User: The target is the probable 3',5'-cyclic phosphodiesterase pde-3 from Caenorhabditis elegans.

Target sequence: RYDTRELDTDPDLAETAVWSFPIFQMSRKHPQTILSRLTYNIFQQAELFRIFKVSPIKFFNFFHALEKGYWEIPYHNRIHAADVLHGCYYLSAHPVRSTFLTPKTPDSVLTPPHPHHQHSSIMSQLSTLELMALFTAAAMHDYDHPGRTNAFLVQVEDKKAILYNDRSVLENHHAAESWKLLNKPENHFIENLDPAEMKRFRYLVLEYILATDLKQHFEIIMTFTERLTEIDVQVETDRLLIGKLLIKMADINSPTKPYGLHRQWTDRICEEFYEQGDDERRRGLPITPYMDRGDAQVAKLQDSFIAHVVSPLATAMNECGLLPILPGLDTSELIINMEHNHRKWKEQIELE

Starting nanobody sequence: QLQLQESGPGLVKPSETLSLTCTVSGGSIRSFSFYWGWIRQPPGKGLEWIGDIYYSGQTIYNPSLENRVTISVDTSKNQFSLKLSSVTAADTAVYYCAREWRDTSGWPHFDVRGQGTLVTVSS

Co-folded model of the target and the binder:
Amino acid sequence: RYDTRELDTDPDLAETAVWSFPIFQMSRKHPQTILSRLTYNIFQQAELFRIFKVSPIKFFNFFHALEKGYWEIPYHNRIHAADVLHGCYYLSAHPVRSTFLTPKTPDSVLTPPHPHHQHSSIMSQLSTLELMALFTAAAMHDYDHPGRTNAFLVQVEDKKAILYNDRSVLENHHAAESWKLLNKPENHFIENLDPAEMKRFRYLVLEYILATDLKQHFEIIMTFTERLTEIDVQVETDRLLIGKLLIKMADINSPTKPYGLHRQWTDRICEEFYEQGDDERRRGLPITPYMDRGDAQVAKLQDSFIAHVVSPLATAMNECGLLPILPGLDTSELIINMEHNHRKWKEQIELE
Amino acid sequence: QLQLQESGPGLVKPSETLSLTCTVSGGSIRSFSFYWGWIRQPPGKGLEWIGDIYYSGQTIYNPSLENRVTISVDTSKNQFSLKLSSVTAADTAVYYCAREWRDTSGWPHFDVRGQGTLVTVSS
Repeated sequence: RYDTRELDTDPDLAETAVWSFPIFQMSRKHPQTILSRLTYNIFQQAELFRIFKVSPIKFFNFFHALEKGYWEIPYHNRIHAADVLHGCYYLSAHPVRSTFLTPKTPDSVLTPPHPHHQHSSIMSQLSTLELMALFTAAAMHDYDHPGRTNAFLVQVEDKKAILYNDRSVLENHHAAESWKLLNKPENHFIENLDPAEMKRFRYLVLEYILATDLKQHFEIIMTFTERLTEIDVQVETDRLLIGKLLIKMADINSPTKPYGLHRQWTDRICEEFYEQGDDERRRGLPITPYMDRGDAQVAKLQDSFIAHVVSPLATAMNECGLLPILPGLDTSELIINMEHNHRKWKEQIELE
Repeated sequence: QLQLQESGPGLVKPSETLSLTCTVSGGSIRSFSFYWGWIRQPPGKGLEWIGDIYYSGQTIYNPSLENRVTISVDTSKNQFSLKLSSVTAADTAVYYCAREWRDTSGWPHFDVRGQGTLVTVSS
């Protein structure tokens, strides 16, 4: 049972717009309710309850049920879902330096810049329906994750792999099962959307969740970089593309966090990988690289993940001004943290 | 409920290896939210953190001791252990095992601690 008066005044939730938000400390205080509490806070800050007339009762029914459907596994649990939601909020809420988000100056040739012209946040450029879809998709994006990879599920002919014909198996599963949960009448917090809003909301949620499949990673980055000079925030498909960048960055954020947080996420994903490797061994299958607990390769895994997955996305976003730059910094703290963490892993490899 | 119990020799000769085992009962060492640590208190001094281990086997050690410390975990026995090599009289202390959680900076906080066991380094 949730008390909105308590949640509205909770000092622990007051700093949700900080990149180093203490997600693990919050989850220890609220081990069964962290996702619901954080989603409520973010919906309140974006005024989504007021704008869409969201029933708090149905809202908590849905997000509590969603939260319970995350497994008790080291990485792909409700804490990860809350962390990705927080990342989407942080990345959308702060002013960014992107030129395609900056208001254009009317035909004013000799007017000097004025300090009242502030950089826009991505949140200010998205519709409130698009924001609700992004935050809802972040909470849903790994729902009912079993702690196994798509490749593993395909190899063992899991029921989910058969159902989805080996394509985006987990991501389709997350989307389908979370949507079924949302459609239960007691959970249907979007009941006051009109039919057009409902169709658009469903489309956006599906697009955001499916974008988290790492098989789509470089295609999404390439599509963005090829369109960069023509991005227009008045075009729905360009806003969708930006939203996909946000949820993707949030989903793989760990190397862009301070080392203390990054290390905790690393410990968790490594153990979940080792659990898959143990299962592969029991089945007589070849153990997937990096998943053998008897041959830990943590620093090599992290070096490869940063160099080939995280850095291409984070760098592309930073170079076009889509990452927040806090006062007193010359670049995004995401980039600063990522370079620091990458150096630490490279040093560890050299000592081995 | 959750209880930690240290065991091992109370007397160790100089230059030998101090070896302690912590048995976890009333809960599982396979807890993805916690780390398993060792701390010690030399006579008349404050607590000194030695290091910890995640149940996957990943360790962090106090830099002042890291050349002499090995922490290991045996999830099948619900146990974790400490080995401190090349001991001297300065290693005489009460040794505690503990369950830890880490804050945002990565600093350990102990929420359950064993009773402690005195280890004396002496000829």

Reply: All structures and outcomes here are predicted by a model, not measured, and real binding may differ.

User: With each chain numbered sequentially, what does Ile60→Phe in the nanobody's CDR2 do?

Reply: Ile60 rests against the target's Arg263. This mutant comes out behind the starting design in the prediction, so isoleucine stays. The model cannot place the binder with confidence, which leaves the cause unclear, though a larger nonpolar side chain does not appear to help.

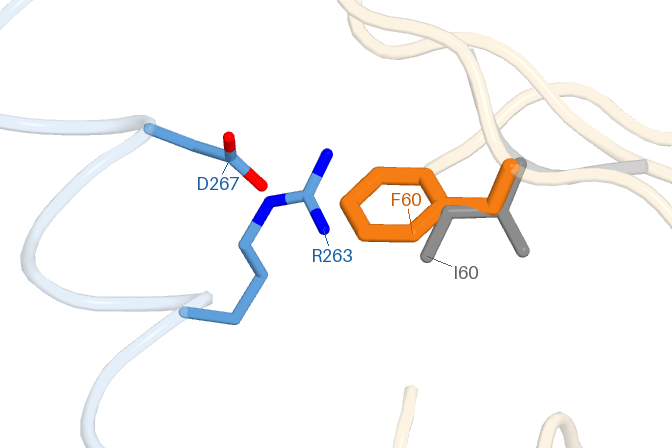
Ile60→Phe beside target Arg263 and Asp267, with the old side chain gray, the new one orange and target residues blue. In every panel, a dashed line is a polar contact in that particular model; some don't hold up in repeat predictions, and the text doesn't count them.

User: What about Arg102→Gln in CDR3?

Reply: Arg102 lies against the target's Gln264 and forms a salt bridge with Asp267. The prediction puts the mutant far behind, with no reliable binding arrangement. Neutral glutamine cannot keep the salt bridge and may offer too little in its place.

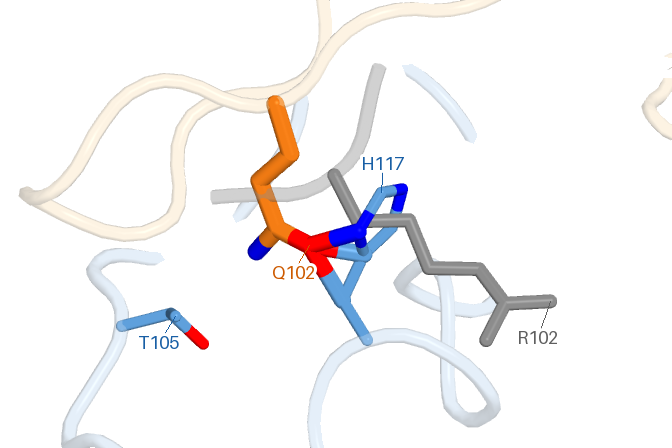
Arg102→Gln, with the old binder laid onto the new pose and target Thr105 and His117 drawn.

User: And Ile60→Tyr?

Reply: The isoleucine, again, touches the target's Arg263. This mutant comes out far ahead and becomes the best design so far. Tyr60 lies against both Arg263 and Asp267 and hydrogen bonds to each. Since phenylalanine has the same ring, the hydroxyl is the likely source of the gain. Elsewhere, the binder's Arg30 is no longer near the like-charged target Arg293, while its Thr59 loses a backbone hydrogen bond to Arg263 and its Arg102 loses the salt bridge with Asp267.

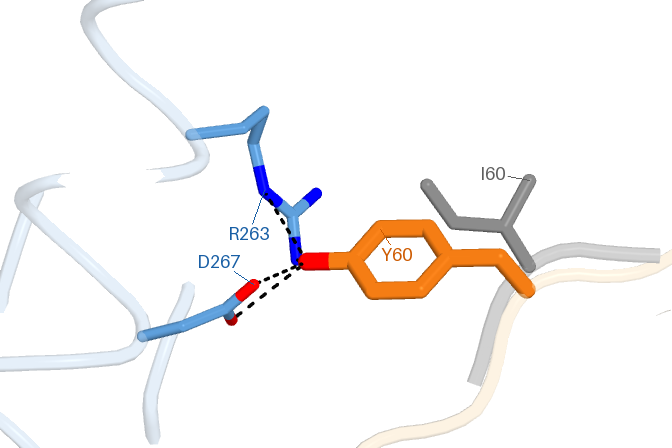
Ile60→Tyr beside target Arg263 and Asp267.

User: With Tyr60 in place, how does Thr104→Met fare?

Reply: Thr104, in CDR3, nestles against the target's Pro22 and Leu261. Methionine falls far behind in the prediction and is dropped. There is no dependable pose to inspect, but its long side chain may not fit where the short, polar threonine does.

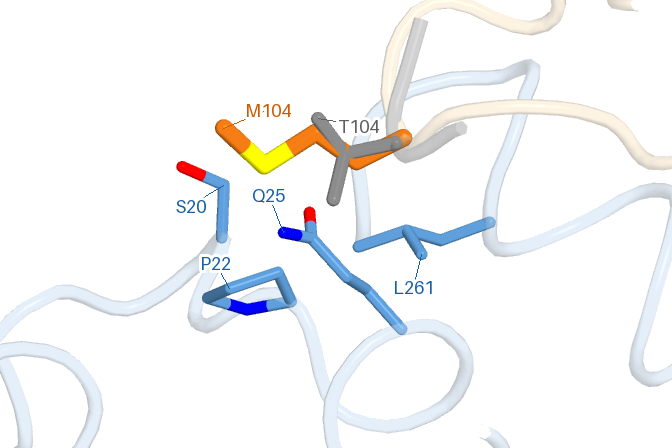
Thr104→Met among target Ser20, Pro22, Gln25 and Leu261.

User: What happens with Tyr55→His?

Reply: Tyr55, in CDR2, leans on the target's Glu271. The mutant lands far behind the best design so far, so tyrosine stays. Its placement on the target is uncertain. Perhaps the smaller, more polar ring covers the glutamate's side chain less well.

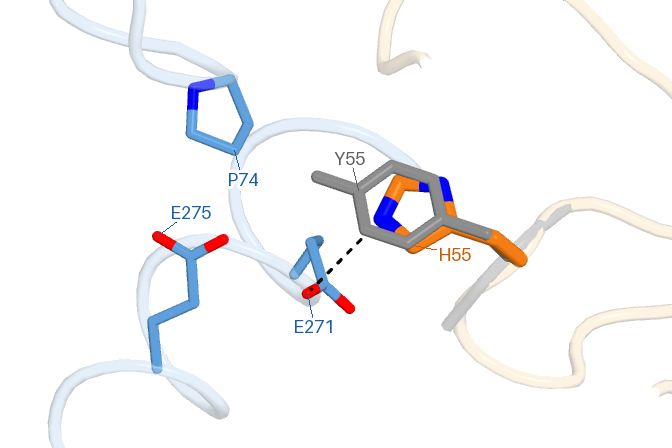
Tyr55→His near target Pro74, Glu271 and Glu275.

User: How about Ser33→Asn in CDR1?

Reply: Ser33 only grazes the target's Arg268. The two designs come out about level, and the substitution is not kept. Asn33 hydrogen bonds to Arg268, and the binder's Tyr55 gains a hydrogen bond to target Glu275, but binder Arg30 again sits near target Arg293. That repulsion may offset the new bonds.

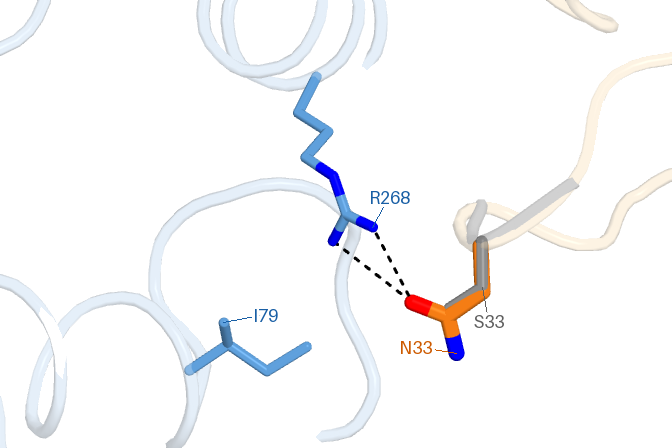
Ser33→Asn with target Ile79 and Arg268.

User: And Ser33→Asp?

Reply: The starting point is the same serine, barely reaching the target's Arg268. Aspartate comes out ahead in the prediction and is carried forward with Tyr60. It forms a salt bridge with Arg268, and because the similarly sized asparagine brings no gain, charge is the probable reason. The binder also gains backbone hydrogen bonds from Phe32 to target Arg268 and from Arg102 to target Arg28, and its Phe34 settles against Arg28.

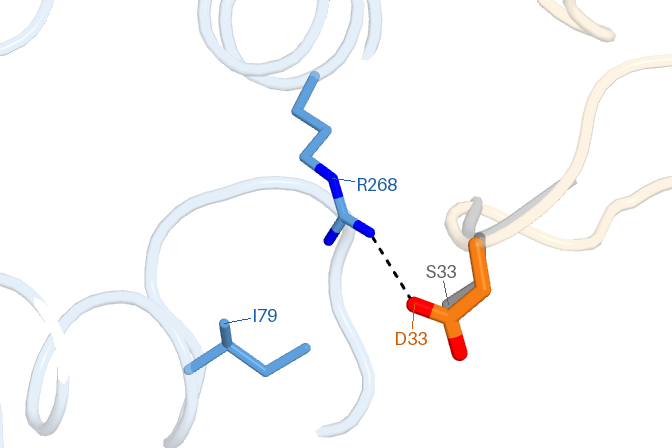
Ser33→Asp with target Ile79 and Arg268.

User: What does Arg102→Tyr do in that design?

Reply: Arg102's contact is now the backbone hydrogen bond to the target's Arg28. This mutant ends up far behind and is set aside. Tyr102 touches and hydrogen bonds to target Arg263 and makes a backbone hydrogen bond to Gln264. The binder's Asp103 loses its own backbone bond to Gln264, while Asp33 gains contact with Arg28. These contacts do not explain so large a drop, although the bulky ring may be hard to accommodate.

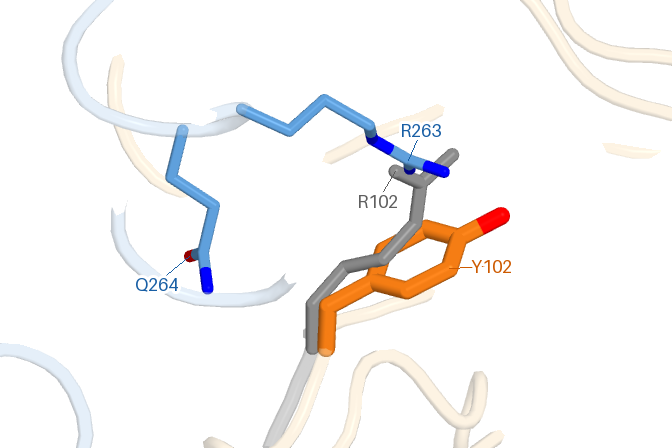
Arg102→Tyr beside target Arg263 and Gln264.

User: What about Gln58→Glu in CDR2?

Reply: Gln58 lightly brushes the target's Arg263, Asp267 and Val298. In the prediction, glutamate comes out far behind, so glutamine remains. No trustworthy pose emerges. The two side chains have nearly the same shape, which suggests that the added negative charge is at fault, possibly through repulsion by Asp267.

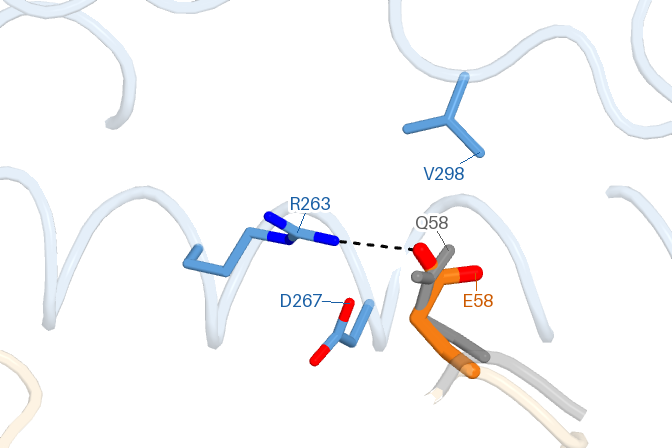
Gln58→Glu near target Arg263, Asp267 and Val298.

User: How does Arg102→Ile compare?

Reply: Arg102 still has its backbone hydrogen bond to the target's Arg28. The mutant moves ahead and is now the best design so far. Ile102 fits against target Arg263 and Gln264 and takes over the backbone hydrogen bond to Gln264 from the binder's Asp103. Nearby, binder Asp52 forms a salt bridge with Arg263, Tyr35 meets that same arginine, and Gln58 closes on target Asp267. Binder Arg30 loses its salt bridge with target Glu275.

Tyrosine makes the same backbone bond, so the likelier advantage is a compact, nonpolar side chain that lets its neighbors gather around Arg263. That would also fit the result for polar glutamine, though it comes from an earlier design.

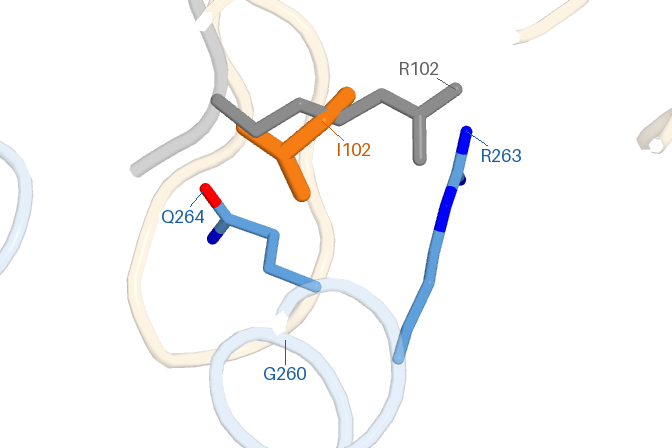
Arg102→Ile with target Gly260, Arg263 and Gln264.

User: With Ile102 kept, what does Ser105→His do?

Reply: Ser105, in CDR3, skims the target's Tyr259 and Gly260. The prediction is essentially unchanged, and serine stays. Histidine makes the same faint contacts, suggesting that this position sits at the rim and contributes little.

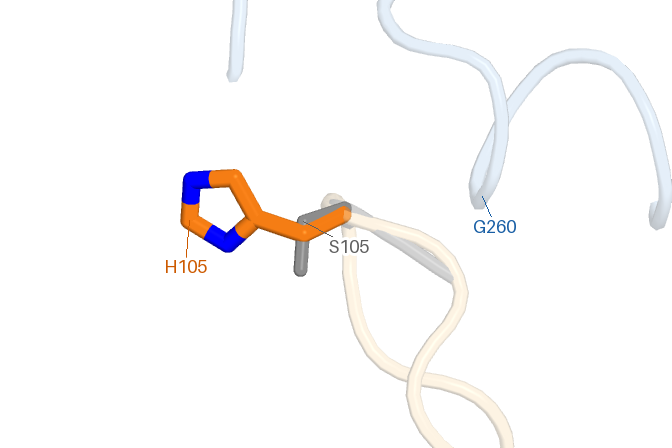
Ser105→His near target Gly260.

User: And Tyr35→Lys in CDR1?

Reply: Tyr35 lies across the target's Arg263, Gln264 and Asp267 and hydrogen bonds to Asp267. Lysine puts the design far behind and is not kept. The model finds no convincing placement for it. Lysine could in principle pair with Asp267, but it probably sacrifices the ring's broad contact while bringing positive charge near Arg263.

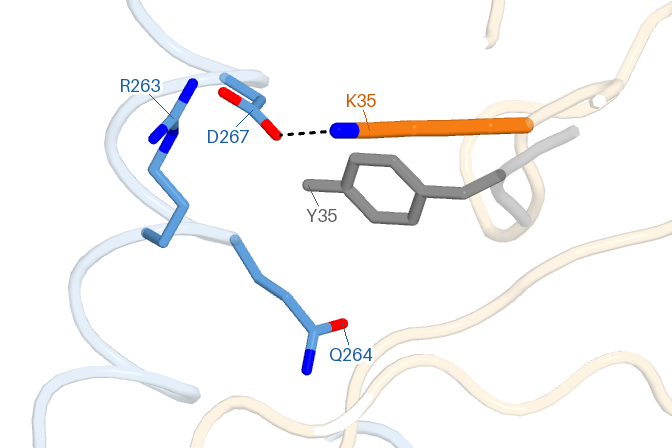
Tyr35→Lys beside target Arg263, Gln264 and Asp267.

User: What happens with Tyr60→Glu?

Reply: Tyr60 now sits against the target's Arg263 and Asp267, with a hydrogen bond to Asp267. The mutant comes out roughly even with the best design so far, which keeps its tyrosine. Glu60 touches target Tyr259 and Arg263, hydrogen bonding to the first and forming a salt bridge with the second. Binder Arg30 regains its salt bridge with target Glu275, while Ile102 loses contact with Arg263. This looks like an even trade. Tyrosine and glutamate both offer a polar tip, which isoleucine and phenylalanine lack.

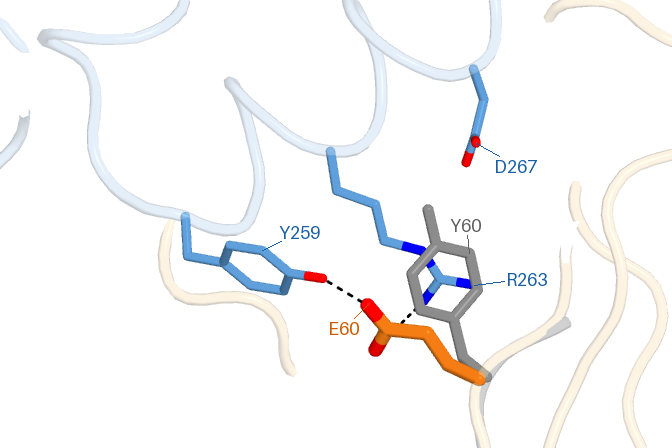
Tyr60→Glu with target Tyr259, Arg263 and Asp267.

User: How about Ser56→Arg in CDR2?

Reply: Ser56 tucks against the target's Glu271 and Tyr274. The prediction leaves this mutant far behind, so serine is retained. Arg56 keeps both contacts and reaches target Asp267, forming a salt bridge and a hydrogen bond to its backbone, while binder Gln58 loses contact with Asp267. The contacts alone do not account for the drop. Fitting a long, charged side chain here may cost more than its bonds return.

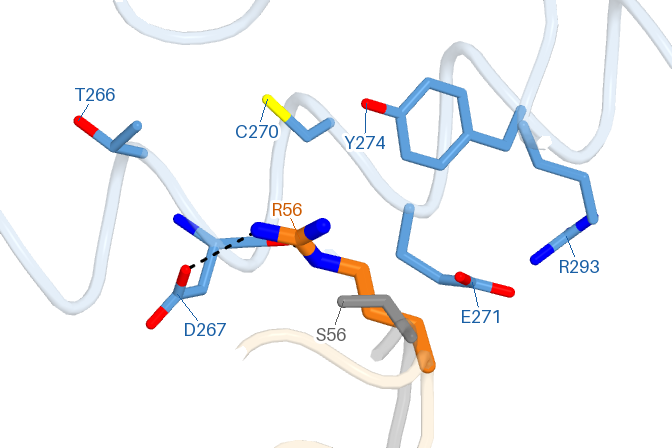
Ser56→Arg among target residues including Asp267, Glu271 and Tyr274.

User: Which design is best overall, and what does this target want from a binder?

Reply: The best design carries Ser33→Asp, Ile60→Tyr and Arg102→Ile. It comes out far ahead of the start, with a confidently predicted interface.

Final sequence: QLQLQESGPGLVKPSETLSLTCTVSGGSIRSFDFYWGWIRQPPGKGLEWIGDIYYSGQTYYNPSLENRVTISVDTSKNQFSLKLSSVTAADTAVYYCAREWIDTSGWPHFDVRGQGTLVTVSS

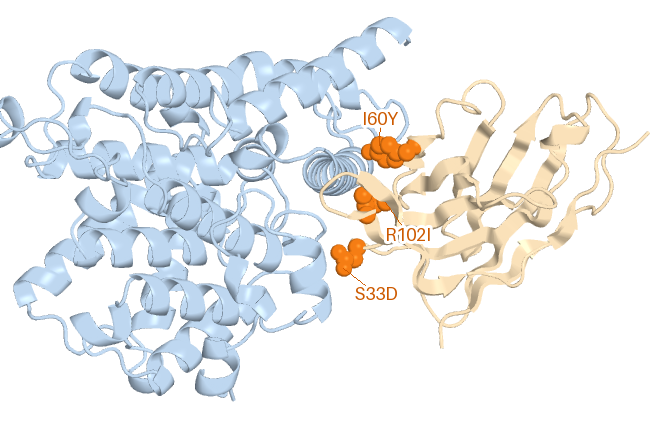
The whole final complex, with the target pale blue, the binder pale orange and side chains that differ from the start as orange spheres.

The predictions favor a binder that covers the target's helical face at Arg263, Gln264, Asp267 and Arg268. On the binder, that means tyrosine at 35, a polar-tipped side chain at 60 (tyrosine or glutamate), compact nonpolar isoleucine at 102, and a negative charge at 33 to meet Arg268. The binder's Asp52 similarly pairs with Arg263.

Around this center, they favor keeping the binder's Tyr55 and small Ser56 against target Glu271, and its short Thr104 against target Pro22 and Leu261. Binder Phe32 covers the target loop from Glu72 to Pro74, and Phe34 and Trp101 meet target Arg28, though no mutant tests these positions.

The predictions argue against phenylalanine at 60, glutamine or tyrosine at 102, long side chains at 56 and 104, a negative charge at 58, lysine at 35 and histidine at 55. An added hydrogen bond or salt bridge does not by itself improve predicted binding, probably because the side chain that makes it must also fit among its neighbors.